# Mutating a nanobody against a DUF2442 domain-containing protein

The target is a bacterial DUF2442 domain-containing protein.

Target sequence: MTHPIYKILSIKIIAPYTLELMFDDNTVKKIDFRNILHGEMFTPLKDLKLFNQVKIDPEVFTIVWPNGADFDPALLHDWEKHEKELVERLTLKDSIT

Starting nanobody, numbered sequentially along the chain: AVQLQASGGGFVQPGGSLRLSCAASGFTFRLYDMGWFRQAPGKEREFVSYIMSITGATYYEDSVKGRFTISRDNSKNTVYLQMNSLRAEDTATYYCAAGDIVGFGIREERYSYWGQGTQVTVSS

Computed backbone of the complex, before any changes:
Amino acid sequence: MTHPIYKILSIKIIAPYTLELMFDDNTVKKIDFRNILHGEMFTPLKDLKLFNQVKIDPEVFTIVWPNGADFDPALLHDWEKHEKELVERLTLKDSIT
Amino acid sequence: AVQLQASGGGFVQPGGSLRLSCAASGFTFRLYDMGWFRQAPGKEREFVSYIMSITGATYYEDSVKGRFTISRDNSKNTVYLQMNSLRAEDTATYYCAAGDIVGFGIREERYSYWGQGTQVTVSS
């Protein structure tokens, strides 16, 4: 199955750990990231100062943080379908050494 | 210990096909995104394809799209790359890699574990 190619065109920080994202298909998503801040790459983003440095990578059009954390745009576009499983898997990875 | 063992490379004429396999052990395979990268001599390693663990969705670098197919079999802890319509510019060492289930899988930094590679040579 071919992965849909979405581009994130804008970011707005609308609350702590909550971003409003606009995609190139005119979809707008409001995503609260608080529950996914687990694992080696995302735990540091619990520091709100670091979280708020999010930007759009101009080469690949997804959100990126200064520590290199990023997302597949399609995961963000269909967030509601995947959030529960993602939270479970990230929490499980915190317990696996 | 984590191991990723890539195999299936070889010599093939332009227009031919090869199927690469990457067998994984030492981690919970189904929780990891899997990707393929390649490196030709004297060049930087470049993204080829990845498959997301959560969605099963696949992504391909533009030059291989329509010719290469990534797939995975969680019961065998193995990821595959079916390469069709091979061209001379596909000549490279092909590496499989495993990484976090969240990040954008086109970036090398995303991947924590790397295989040793398998050589693909396309020449007449």

However plausible they look, the structures and binding effects described here are predictions, not measurements.

## Design 1: I54W

Once I54W is introduced in CDR2, the nanobody is predicted to become a weaker binder. Ile54 rests against the target's helical Glu85, Leu86 and Arg89. Tryptophan also reaches target Leu75 and His82, but the nanobody's Thr55 loses His82, so the large ring may gain surface at its neighbor's expense. The starting sequence remains the current lead.

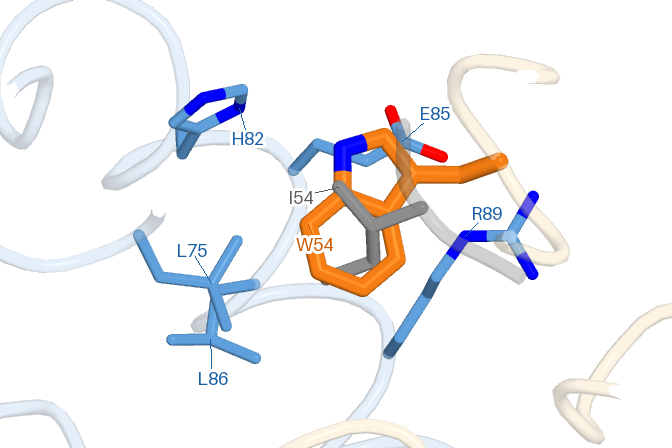
I54W, with the old side chain gray, the new one orange, and target Leu75, His82, Glu85, Leu86 and Arg89 blue. Only one of the repeated predictions is pictured each time, with dashes for its possible hydrogen bonds; the text goes by what most predictions agree on, which may be fewer bonds.

## Design 2: V102Y

The modelled complex bearing V102Y in CDR3 is about as tight as with the current lead. Both residues nestle among target Phe42, Phe71, Leu86 and Leu90 and pair backbones with Asp72. Tyrosine adds a hydrogen bond to the target's His38 backbone, perhaps only repaying the cost of burying its hydroxyl. Valine stays.

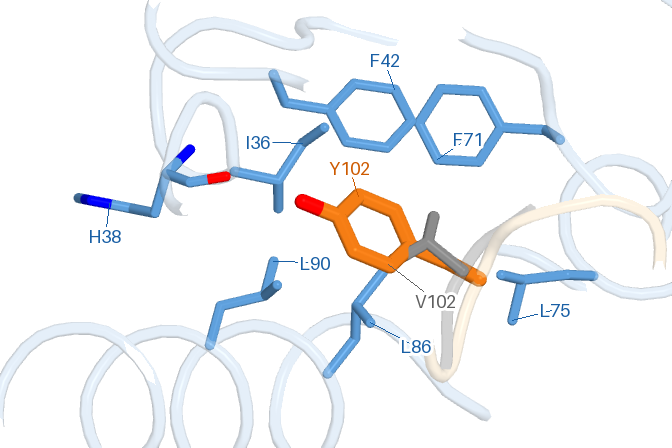
V102Y among target His38, Phe42, Phe71, Leu86 and Leu90.

## Design 3: R30S and V102T

For R30S with V102T, the predicted effect is neutral for binding, and neither is kept. In CDR1, Ser30 removes a positive charge near target Arg89 while preserving the backbone hydrogen bond to it. Thr102 bonds to the target's Asp70 backbone but gives up Leu90. These gains and losses may cancel.

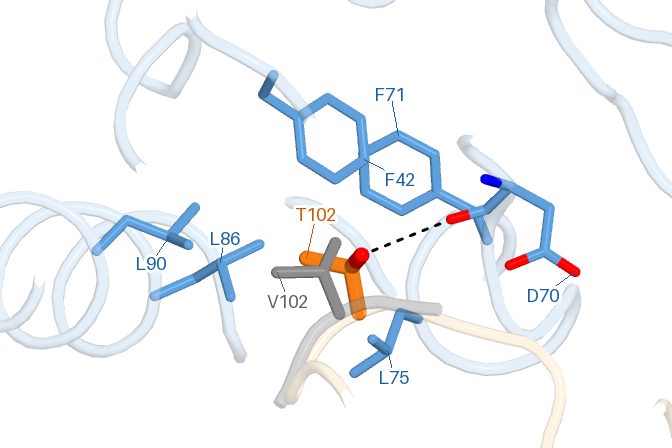
V102T with target Phe42, Asp70, Phe71, Leu86 and Leu90.

## Design 4: R110K

R110K in CDR3 is predicted to benefit binding relative to the current lead. Arg110 only grazes target Asp70, whereas lysine forms a salt bridge with it and a hydrogen bond to the Gly68 backbone. Its compact charged tip probably fits this target loop better, even though CDR1 loses contacts with target Arg89, Leu92 and Lys93. This design becomes the current lead.

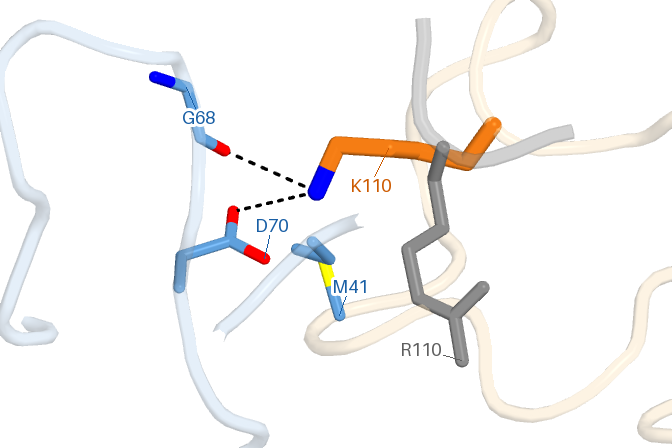
R110K beside target Met41, Gly68 and Asp70.

## Design 5: I106F

With I106F introduced in CDR3, the nanobody is expected to bind more weakly. Ile106 leans on target Val60, but phenylalanine finds no stable partner. The nanobody shifts, and its Arg107 loses a salt bridge to target Asp57. The ring seems the wrong shape for this spot, so isoleucine stays.

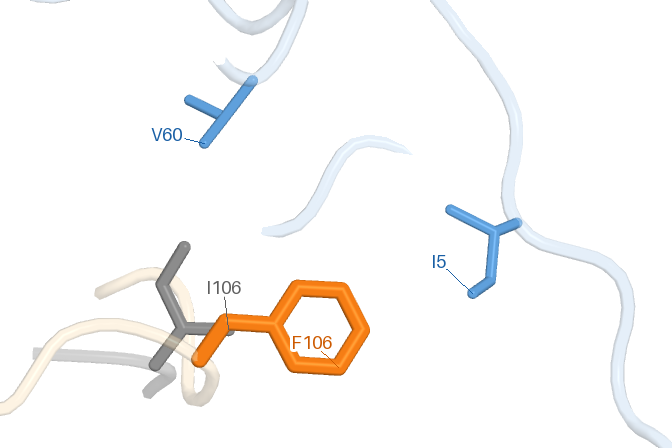
I106F near target Ile5 and Val60.

## Design 6: F104R

The complex bearing F104R in CDR3 is predicted to be looser than with the current lead. Phe104 lies across target Val60, Thr62, Phe71, Asp72 and Pro73. Arginine gains a salt bridge to target Asp70 but abandons Phe71 through Pro73, and the binding geometry changes. The ion pair apparently cannot replace the ring's broad packing, and the mutation is dropped.

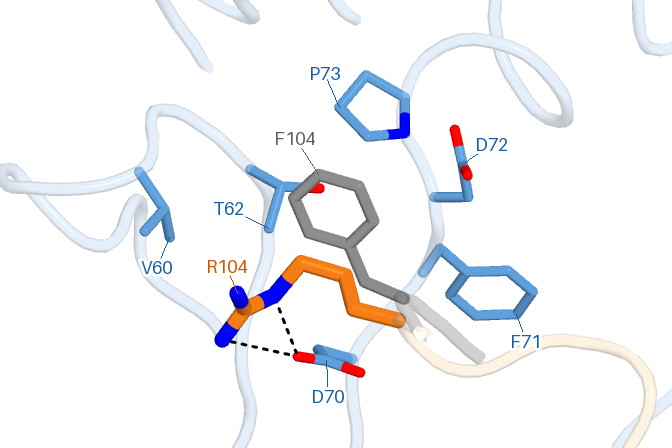
F104R with target Val60, Thr62 and Asp70 through Pro73.

## Design 7: S53A and V102T

For S53A with V102T, the computed effect is unfavorable, and the current lead stands. In CDR2, alanine gives up Ser53's hydrogen bond to target Arg89. Thr102 meets target Phe42, Phe71 and Leu86, whereas the current lead's valine only brushes Met41 and Asp70. However, the nanobody's Lys110 loses its bonds to target Gly68 and Asp70, which may outweigh that gain.

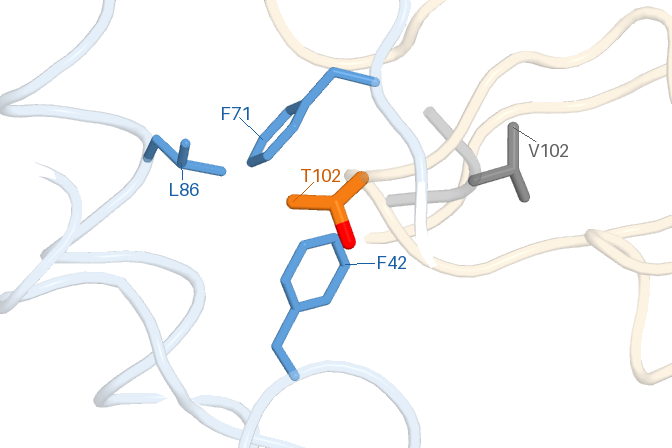
V102T near target Phe42, Phe71 and Leu86, with the old binder overlaid on the new pose.

## Design 8: R30S and G103S

R30S plus G103S is expected to be detrimental relative to the current lead. Ser30 restores a backbone hydrogen bond to target Arg89. In CDR3, Ser103 only skims target Asp70 through Asp72, much as glycine does. Nearby, the nanobody's Asp100 and Phe104 lose packing against target Lys93 and Phe71, respectively, a possible cost. The pair is set aside.

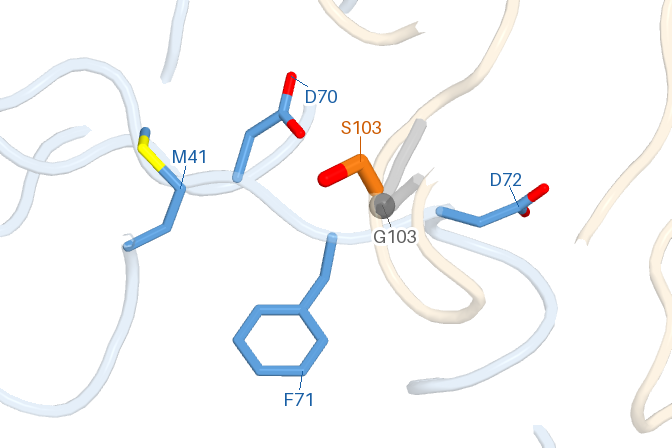
G103S beside target Met41, Asp70, Phe71 and Asp72.

## Design 9: R30S and V102T

Once R30S and V102T are introduced, now alongside Lys110, predicted binding weakens. Ser30's backbone bonds to target Arg89, and Thr102 contacts target Phe42, Phe71, Leu86 and Asp72. As in Design 8, the nanobody's Asp100 and Phe104 lose packing. This pair, neutral earlier and discarded again, shows that an outcome can depend on the surrounding sequence.

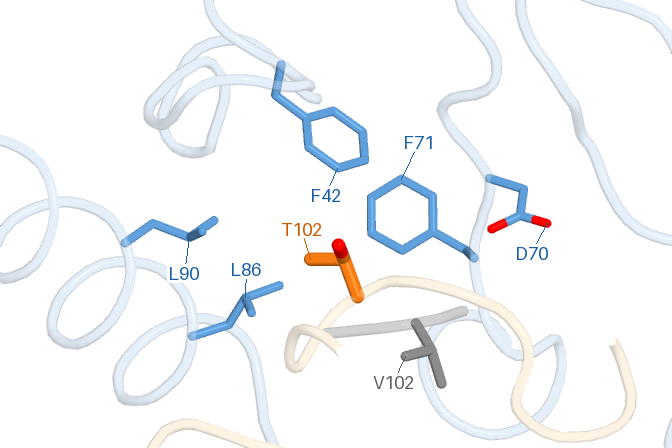
V102T near target Phe42, Phe71 and Leu86, with the old binder superimposed on the new pose.

## Design 10: I101L and V102T

The modelled complex bearing I101L and V102T is looser than with the current lead, which stays. In CDR3, Ile101 sits against target Leu86, Arg89 and Leu90, while leucine here touches Arg89 and Lys93. Thr102 gains contacts around target Phe42 and Phe71, but these may not compensate for its neighbor leaving the target's leucines.

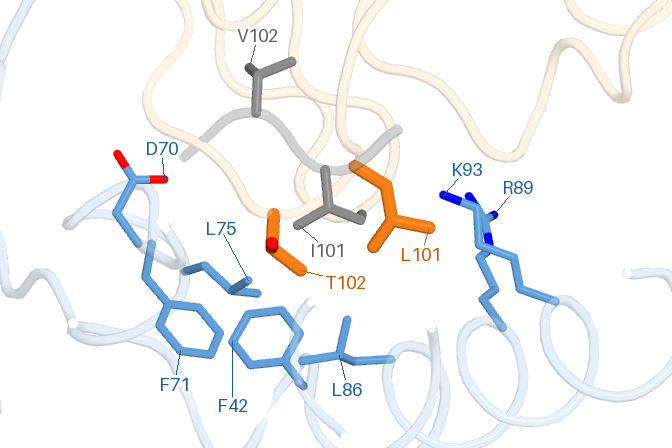
I101L and V102T near target Phe71, Leu86, Arg89 and Lys93, with the old binder overlaid on the new pose.

## Design 11: I54K and F104V

For I54K with F104V, the predicted effect is strongly unfavorable, and both are rejected. No reliable bound arrangement emerges, so the new contacts are unknown. Lysine puts a charge where Ile54 meets target His82, Glu85 and Leu86, while valine is probably too small to cover Phe104's patch. Either or both could be responsible.

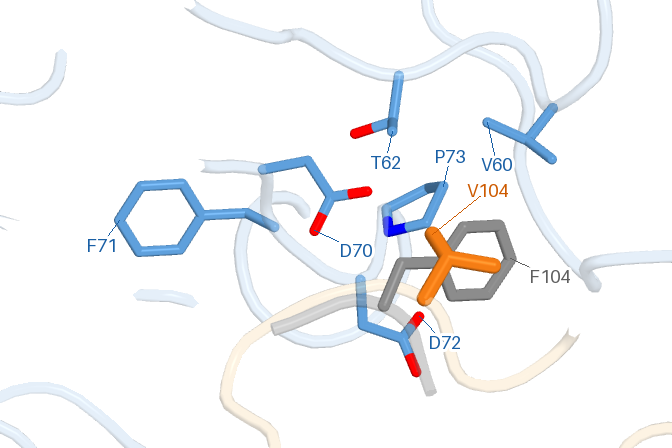
F104V with target Val60, Thr62 and Asp70 through Pro73.

## Design 12: D100N and V102T

D100N plus V102T is predicted to harm binding and is not carried forward. In CDR3, Asp100 contacts target Lys93, whereas neutral asparagine bonds to Arg89. Thr102 bonds to the target backbone at Asp70 and Asp72. The nanobody moves, and its Tyr50 and Phe104 lose hydrogen bonds to that same loop, suggesting a poorer overall fit.

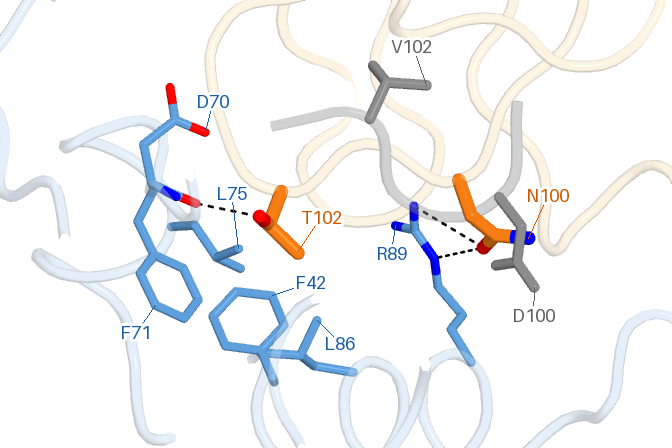
D100N and V102T near target Phe42, Asp70, Phe71 and Arg89, with the old binder laid over the new pose.

## Design 13: M52Q and G103S

Once M52Q and G103S are introduced, the nanobody is predicted to become a tighter binder. In CDR2, Met52 touches target Asp72 and Leu75, while glutamine keeps only Asp72. Ser103 remains at the edge of contact. A polar amide may suit the acidic Asp72 better, but the contacts do not clearly explain the gain, and neither mutation is tested alone. Both join the current lead.

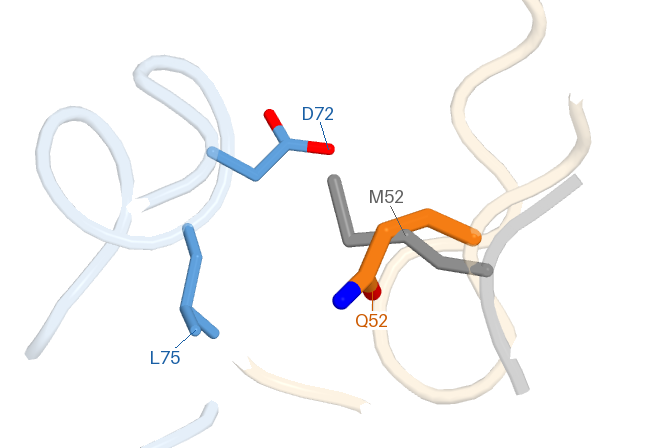
M52Q beside target Asp72 and Leu75.

## Design 14: T55H

The complex bearing T55H in CDR2 is expected to be much looser than with the current lead. Thr55 fits against target Leu75 and His82. Histidine adds a hydrogen bond to His82 but leaves Leu75, while the nanobody's Gln52 and Lys110 lose target Asp72 and Gly68, respectively. The larger side chain may disturb how the loops settle, so threonine stays.

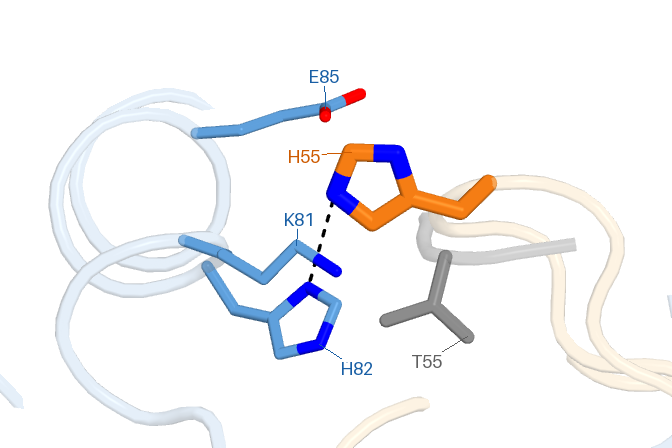
T55H near target Lys81, His82 and Glu85, with the old binder overlaid on the new pose.

## Design 15: R107I

For R107I in CDR3, the computed effect is strongly unfavorable. Arg107 forms salt bridges with target Asp57 and Glu59, which isoleucine trades for a nonpolar contact with Val60. Leaving this acidic patch without a positive partner probably explains the loss, and arginine is retained.

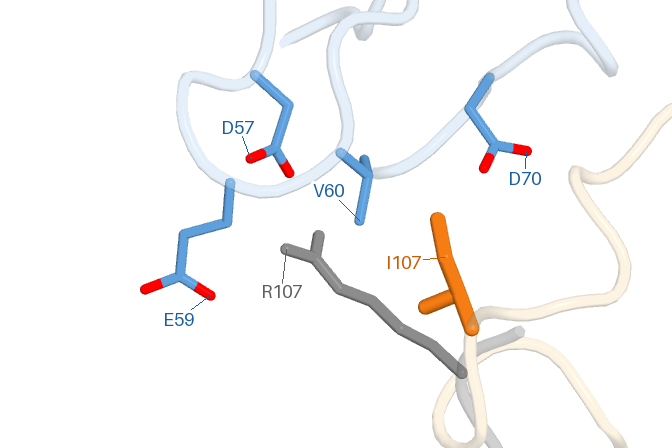
R107I with target Asp57, Glu59, Val60 and Asp70.

## Design 16: S53A and I101L

S53A plus I101L is expected to benefit binding, and both enter the current lead. Ala53 lacks serine's hydroxyl but bonds to target Arg89 through its backbone. Leu101 keeps isoleucine's contacts with target Leu86, Arg89 and Leu90, unlike in Design 10, while the nanobody's Val102 exchanges target Leu90 for Leu75. Subtle repacking may be the reason. Each mutation fares worse earlier beside V102T, but both partner and background differ here.

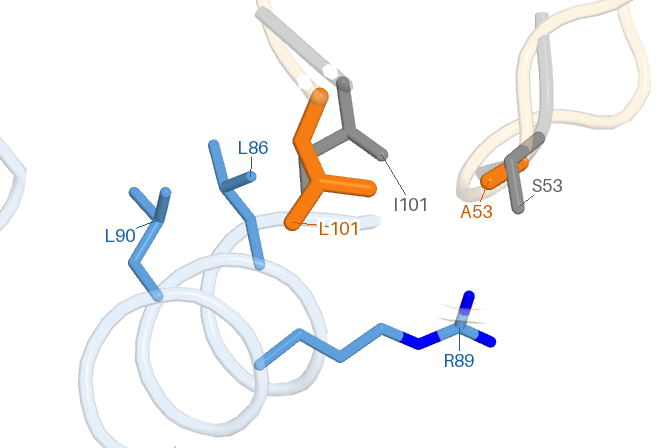
S53A and I101L beside target Leu86, Arg89 and Leu90.

## Design 17: Q52N and V102T

With Q52N and V102T introduced, predicted binding becomes much weaker, and neither is kept. The shorter Asn52 replaces packing against target Asp72 with a hydrogen bond. Thr102 loses target Leu75 and places a hydroxyl among nonpolar side chains. Poorer packing may contribute, though these modest changes hardly explain so large a drop.

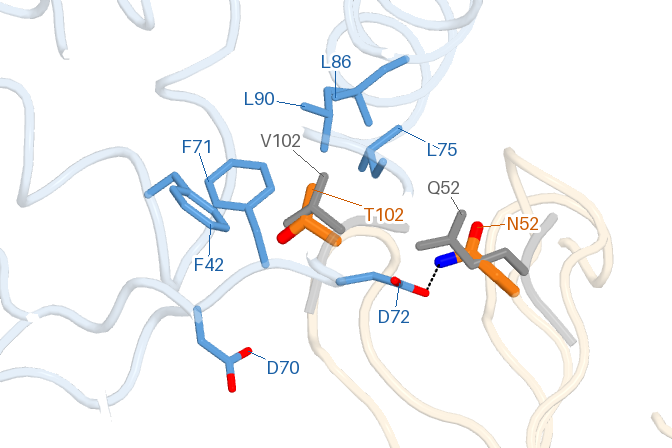
Q52N and V102T with target Phe42, Phe71, Asp72, Leu75 and Leu86.

## What this target wants from a binder

The best design overall is Design 16, which carries M52Q, S53A, I101L, G103S and R110K and is predicted to bind far better than the start.

Final sequence: AVQLQASGGGFVQPGGSLRLSCAASGFTFRLYDMGWFRQAPGKEREFVSYIQAITGATYYEDSVKGRFTISRDNSKNTVYLQMNSLRAEDTATYYCAAGDLVSFGIREEKYSYWGQGTQVTVSS

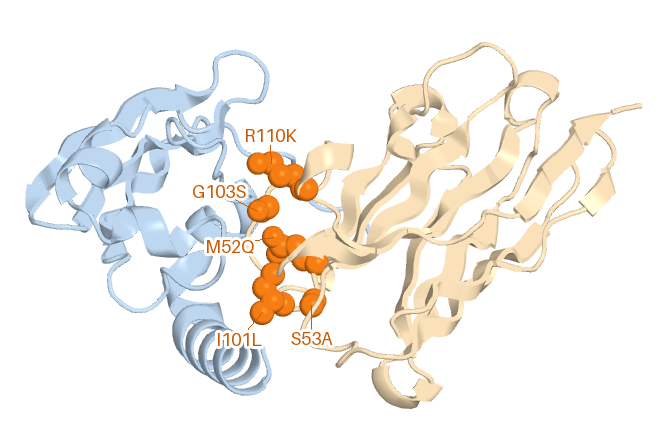
The final complex, with the target pale blue, the nanobody pale orange and the mutated side chains as orange spheres.

The predictions favor a nonpolar center in CDR3. Leu101 and Val102 cover the target's Phe42, Phe71, Leu75, Leu86 and Leu90, aromatic Phe104 spans target Val60 and Pro73, and aliphatic Ile106 also meets Val60. Positive side chains are favored alongside, with Arg107 facing target Asp57 and Glu59, and Lys110 facing target Asp70.

In CDR2, the models prefer modestly sized Ile54 and Thr55 against the target's helices. Polar Gln52 beside target Asp72 and small Ala53 beside target Arg89 are also favored, though each only as part of a pair, with Ser103 and Leu101 respectively.

The predictions argue against bulky rings at nanobody positions 54, 55 and 106, and against removing the ring at 104 or the charge at 107. No design containing Thr102 improves predicted binding, and a new hydrogen bond or salt bridge tends not to pay when it displaces existing packing.